# Fitting a helical minibinder to a bacterial CMD-like protein

How does a small helical protein grip a surface that is part charged, part oily and part bare backbone? This site, on a bacterial carboxymuconolactone decarboxylase-like (CMD-like) domain-containing protein, presents arginines, aromatic rings and a glycine-rich loop, each with its own chemical demands.

Target sequence: MRCGPPTRQSEGLPAHSSGYSSPQKGAQQTMSIFKLVEEPAASPKVQETYEKIKARYGGVIPAVYKAFANDPEYLASLNDHIVRVMAPRRIDAKTKEVIAFVVAAMNGCDFCSHAHAAGLRRFGYDDEAIAEILGTTALWSEVTRFNIGARVSWPKDVE

Starting binder, 88 residues: GLLELIEKQADAIYNAMKNGDKDALNAALFKLQYIVMDDKEMFHFFDEFEYDVLEMVKNGDDSLDKAQALIDEFMEEIEEHMAEEAAQ

Binder helix 2 runs from target R122 to the target loop spanning Y57 to P62. Binder M37 and helix 3 meet the target helix bearing F111, H114 and R121.

All structures and outcomes here come from computation, not from an assay. Each design is made from the incumbent, the best so far, and compared with it. Its replacements carry forward only if it takes over.

## 1. K31->E

Binder K31, in helix 2, packs against target Y57 and G58. Reversing its charge gives a far poorer predicted binder, with no reliable pose. Lysine's long hydrocarbon stem may suit this loop, whereas glutamate could bring negative charge close to backbone carbonyls.

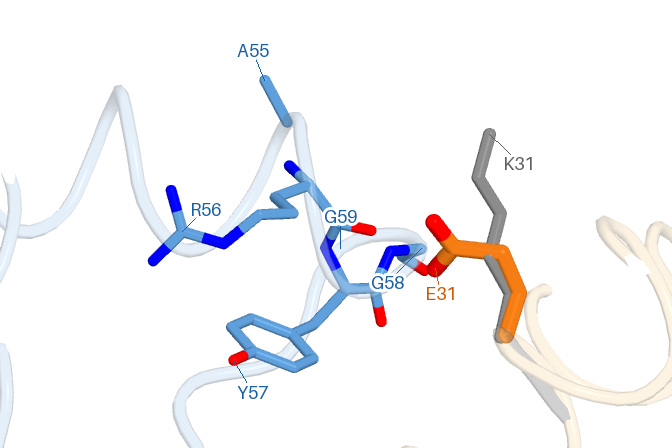
K31->E, overlaid on the earlier pose near target Y57 and G58, with the old side chain gray, the new one orange and target residues blue. In every panel, a dashed line is a polar contact in that particular model; a bond that most other predictions lack is treated as absent in the text.

## 2. A10->L and E85->I

Binder A10, in helix 1, has no steady target contact, and E85, in helix 4, grazes target G26 and A27. This design is a better predicted binder and becomes the incumbent. L10 stays off the target, while I85 packs on A27. Elsewhere, binder D47 gains a salt bridge to target R121, and binder Y51 leaves target R2. The new contacts may help, but neither replacement can be credited alone.

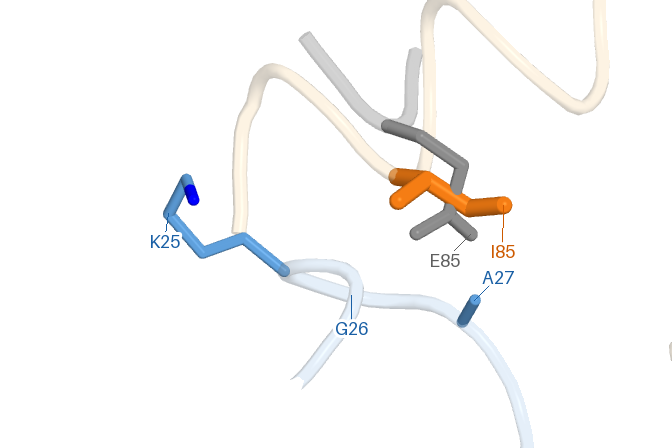
E85->I beside target K25, G26 and A27.

## 3. Q88->H

The binder's terminal Q88 only brushes target G26. With histidine there, predicted binding is about the same. H88 hydrogen-bonds to the backbone of target S22 and packs on S22 and P23, but contacts made by a presumably mobile tail may be worth little.

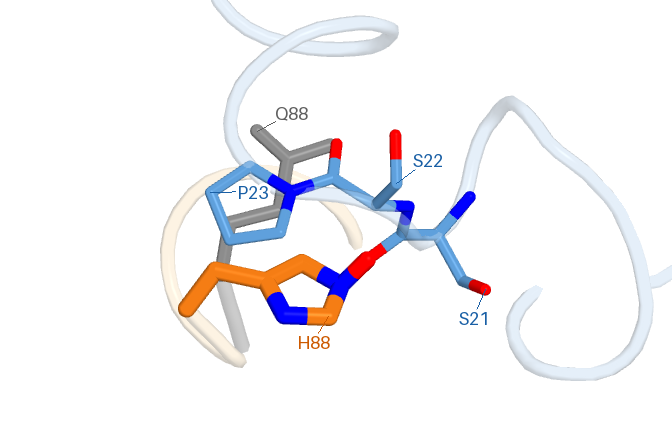
Q88->H near target S21, S22 and P23, with the old binder overlaid on the new pose.

## 4. M37->R

From the loop after helix 2, binder M37 rests on target F111, H114 and A115. The arginine version is a far poorer predicted binder and finds no dependable pose. Flexible, nonpolar methionine suits this largely hydrophobic patch, where burying a charge is probably costly.

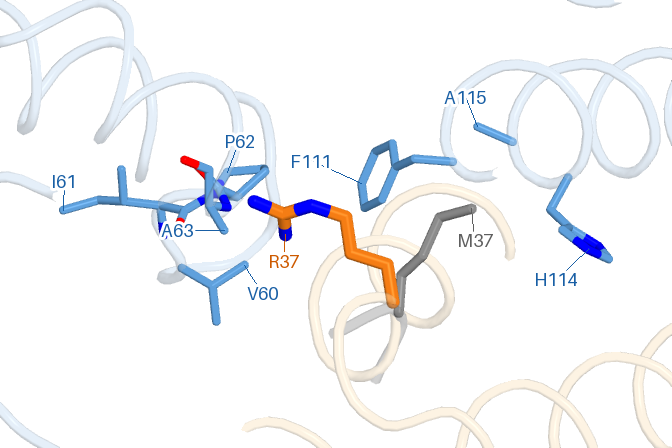
M37->R, overlaid on the earlier pose near target F111, H114 and A115.

## 5. Q9->H and K31->F

Binder Q9, in helix 1, skims target G58, while K31 lies against Y57 and G58. The result is a far poorer predicted binder, again without a trustworthy pose. Both designs that remove K31 suffer, suggesting a need for its flexible stem or positive tip, although H9 could also be responsible here.

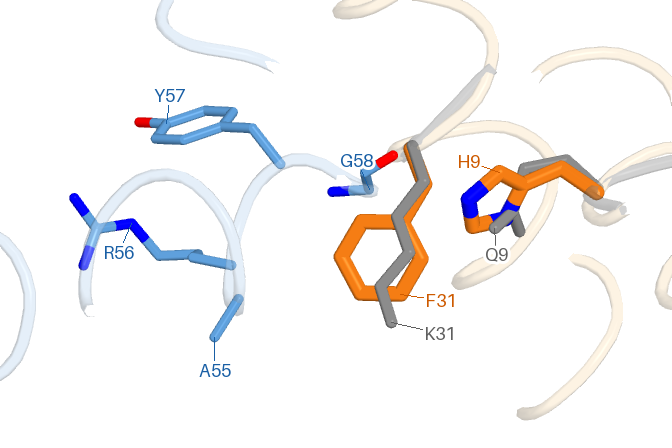
K31->F and Q9->H, overlaid on the earlier pose near target Y57 and G58.

## 6. N26->D and I35->Q

In binder helix 2, N26 packs on target R122 and hydrogen-bonds to its backbone, while I35 packs on target G58 and V60. Together the replacements make a better predicted binder, the new incumbent. The pose shifts. D26 still packs on R122, and binder K22 now supplies the backbone hydrogen bond. Q35 keeps the V60 contact and hydrogen-bonds to the G58 backbone. An amide plausibly suits the exposed backbone of a glycine loop, though its contribution is not isolated.

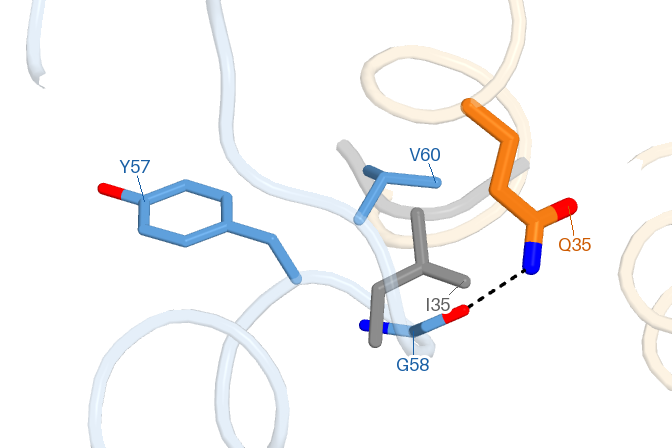
I35->Q beside target Y57, G58 and V60.

## 7. E84->Q and I85->R

In the current pose, neither E84 nor I85 of binder helix 4 touches the target steadily. This design is neither a better nor a poorer predicted binder. The new residues also make no lasting contact, and a shift in pose takes binder D38 off target A63. This end of the helix appears tolerant.

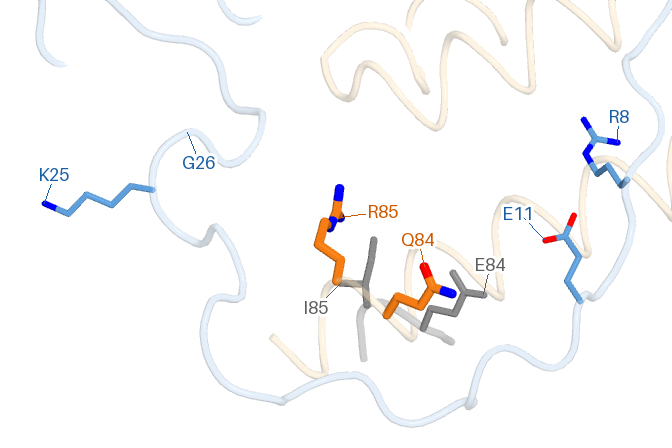
E84->Q and I85->R, shown with target R8, E11, K25 and G26.

## 8. E50->T and S63->D

Binder E50, in helix 3, packs on target R122 and forms a salt bridge with it; binder S63 sits in a loop without steady target contact. Replacing both yields a poorer predicted binder. Neither new residue engages the target. In the shifted pose, binder D26 gains a salt bridge to R122, but binder K22 loses its hydrogen bond and L54 leaves target R121. Threonine is probably too short to reach R122, though D63 may contribute.

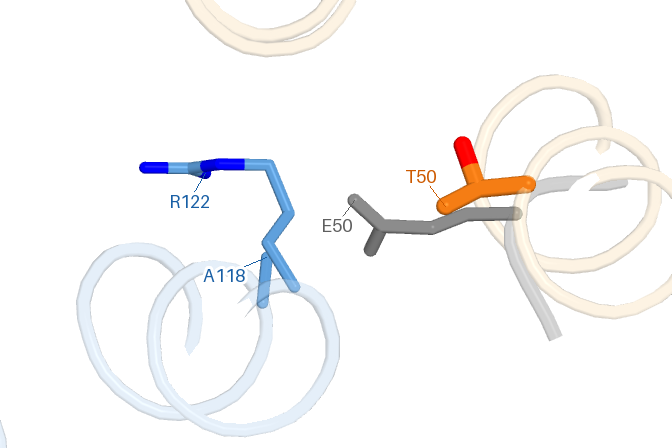
E50->T near target A118 and R122.

## 9. L29->D

Binder L29, in helix 2, packs against target R122. Aspartate makes this a poorer predicted binder. D29 keeps the contact and adds a salt bridge, but the pose moves, and binder E50 and L54 stop packing on R122. Arginine has a hydrocarbon stem as well as a charge, and enclosing that stem seems to matter more than another ion pair.

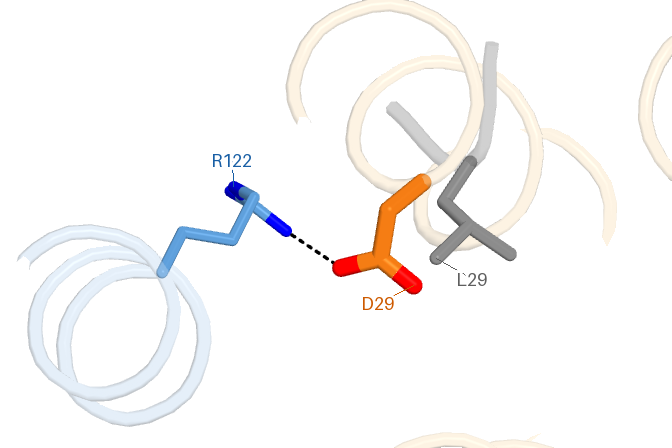
L29->D beside target R122.

## 10. F45->R and D72->M

Binder F45, in helix 3, and D72, in helix 4, have no regular target partners. The design is a comparable predicted binder, so the incumbent stays. Both new residues remain off the interface, which may explain the indifference, although the pose shifts and binder I85 packs on target A27 again.

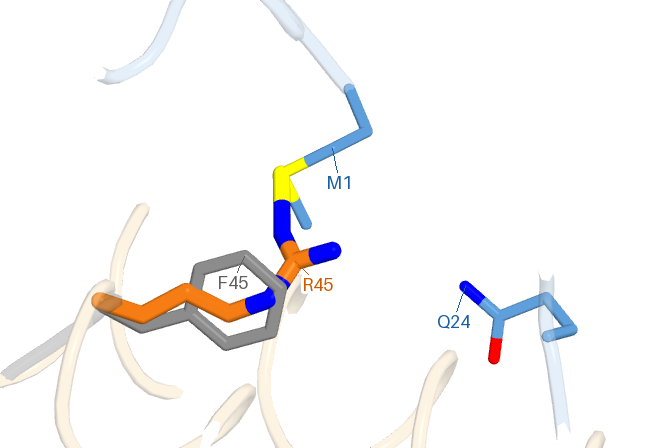
F45->R, shown with target M1 and Q24, with the old binder overlaid on the new pose.

## 11. E50->Q

This replacement neutralizes binder E50, which packs on and salt-bridges target R122, while preserving its length. It produces a better predicted binder and takes over as incumbent. Q50 packs on R122 and hydrogen-bonds to both R122 and the backbone of target A118. As the pose adjusts, binder K40 gains a backbone hydrogen bond with target Q28. An amide can donate as well as accept hydrogen bonds, which likely lets it link two partners where the carboxylate served one.

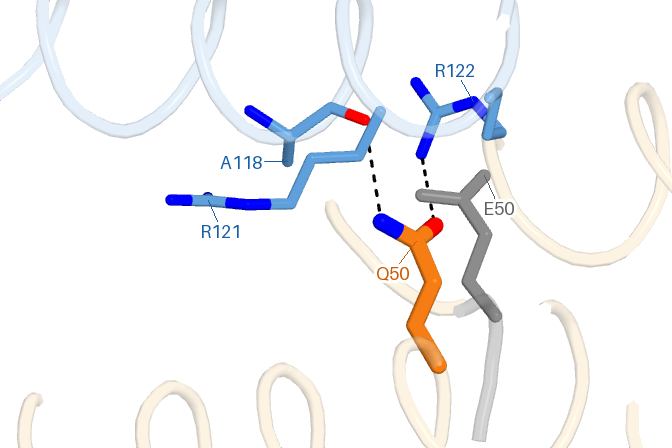
E50->Q among target A118, R121 and R122.

## 12. Q33->F and Y34->W

In binder helix 2, Q33 hydrogen-bonds to target R122 and the A115 backbone, while Y34 packs on target Y57, P62 and F111. With the larger rings, the design is a far poorer predicted binder. W34 keeps the same partners, but F33 trades the hydrogen bonds for packing on target A115 and A118. Binder M37 also loses target H114 and A115. Lost polar pairing and crowding are both plausible causes.

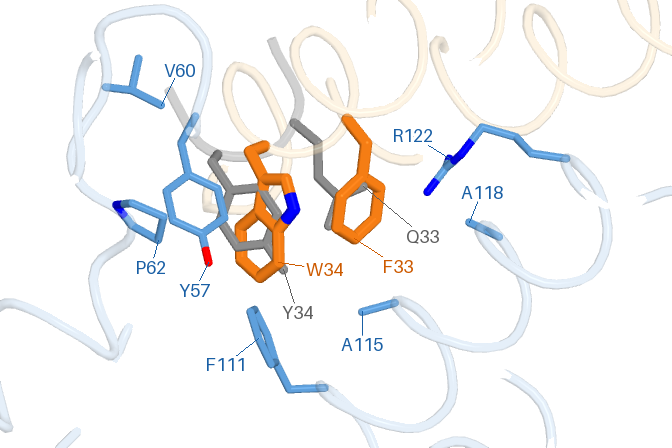
Q33->F and Y34->W among target Y57, P62, F111, A115, A118 and R122.

## 13. L5->N and E48->T

Binder L5, in helix 1, lies on target G59; E48, in helix 3, has no steady contact. A poorer predicted binder results. N5 still packs on G59 and adds a hydrogen bond to its backbone, while T48 stays clear of the target. The contacts do not explain the decline, though both new residues generally favor helices less than the old ones.

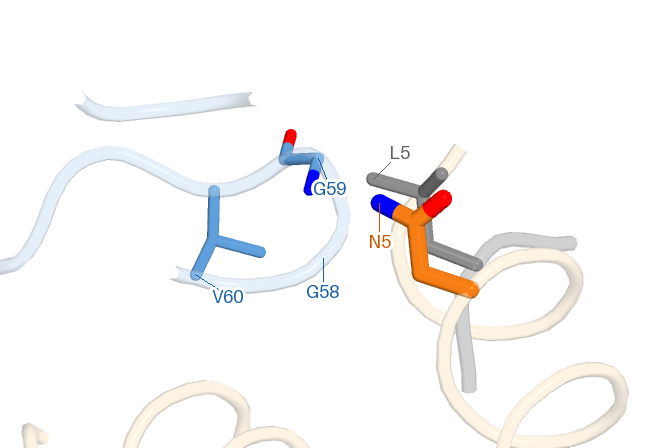
L5->N beside target G58, G59 and V60.

## 14. H44->Y and Q50->M

In binder helix 3, H44 makes no consistent target contact, while Q50 links target R122 and the A118 backbone. This pair gives a far poorer predicted binder. Y44 reaches target P5 and P6, and M50 packs on target A118, R121 and R122 without hydrogen bonds. Binder K22 also loses its bond to R122, and Y34 leaves target F111. Packing seems a weak substitute for the amide, although Y44 may share the blame.

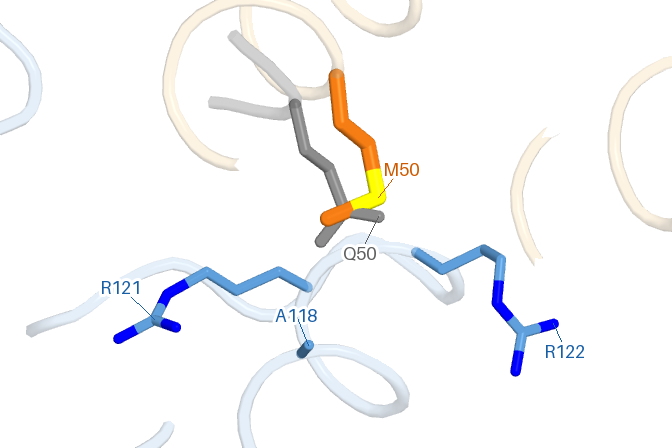
Q50->M among target A118, R121 and R122.

## 15. Q50->I and I85->L

Binder Q50 holds its hydrogen bonds to target A118 and R122, while I85 only grazes target A27. This too is a far poorer predicted binder. I50 merely packs on R122, and L85 packs on A27. The pose shifts, again breaking the binder's K22 and Y34 contacts with target R122 and F111, respectively. Since position 85 tolerated arginine, losing the amide at 50 is the likelier cause.

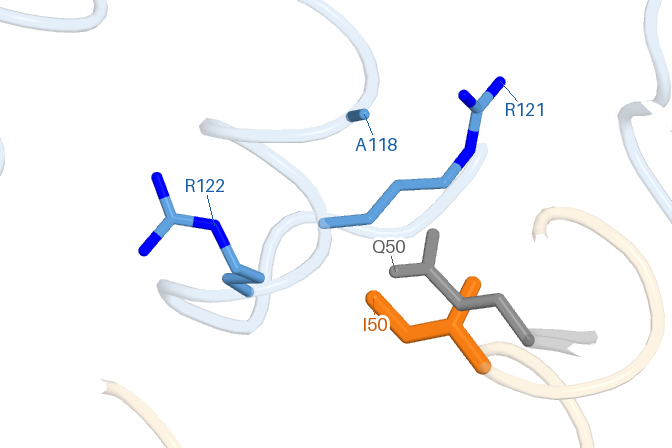
Q50->I among target A118, R121 and R122.

## 16. D52->Q

Binder D52, in helix 3, salt-bridged target R2 in the starting design but has no steady partner in the incumbent. Glutamine leaves predicted binding essentially unchanged. Q52 finds no partner either, so this charge appears dispensable in the present pose.

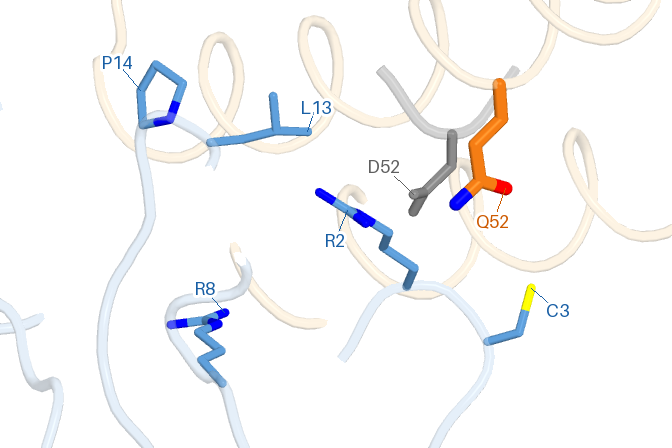
D52->Q, shown with target R2, C3, R8, L13 and P14.

## 17. F30->E and Q33->E

In binder helix 2, F30 packs on target Y57, and Q33 hydrogen-bonds to target R122 and the A115 backbone. The two glutamates make a far poorer predicted binder. E30 moves to pack on R122, and E33 salt-bridges it but loses the backbone bond. In the shifted pose, binder K31 leaves target Y57, and Y34 leaves target P62 and F111. The added ion pair probably cannot repay the disrupted aromatic packing, though the two replacements are not separated.

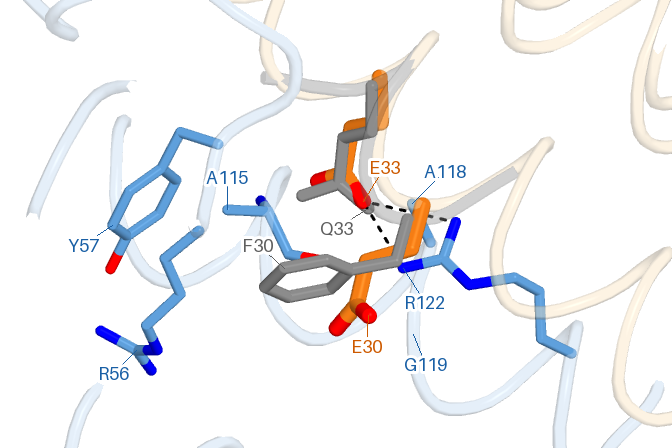
F30->E and Q33->E near target Y57, A115 and R122.

## The best design and what the target wants

Design 11 is the best overall, carrying A10->L, N26->D, I35->Q, E50->Q and E85->I. It is a far better predicted binder than the start, with a confidently modelled interface.

Its sequence: GLLELIEKQLDAIYNAMKNGDKDALDAALFKLQYQVMDDKEMFHFFDEFQYDVLEMVKNGDDSLDKAQALIDEFMEEIEEHMAEIAAQ

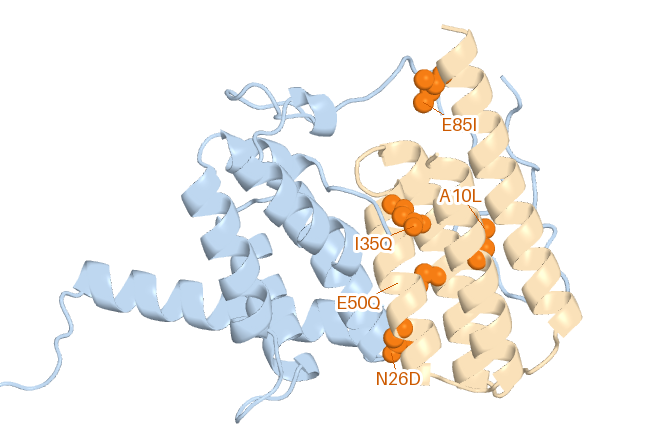
The final complex, with the target pale blue, the binder pale orange and side chains that differ from the start as orange spheres.

Around target R122, the predictions favor nonpolar packing from binder L29 and L54, together with neutral amides at 33 and 50 that bond to both the arginine and nearby target backbone. The evidence is most direct for L29 and Q50. Binder K22 and D26 complete this cluster, and D47 pairs with target R121.

Along the target's Y57 to P62 loop, they favor aromatic binder residues at 30 and 34, lysine at 31, leucine at 5 and glutamine at 35, though only K31 was changed alone. Target F111, H114 and A115 appear to want a flexible, nonpolar side chain such as binder M37. Binder positions 45, 52, 72, 84, 85 and 88 look more permissive.

The predictions argue against a charge at binder position 37, acids at 29 or 31, extra bulk across 33 and 34, and short or nonpolar residues at 50. A new salt bridge to target R122 is not expected to help if it costs the surrounding packing and backbone hydrogen bonds.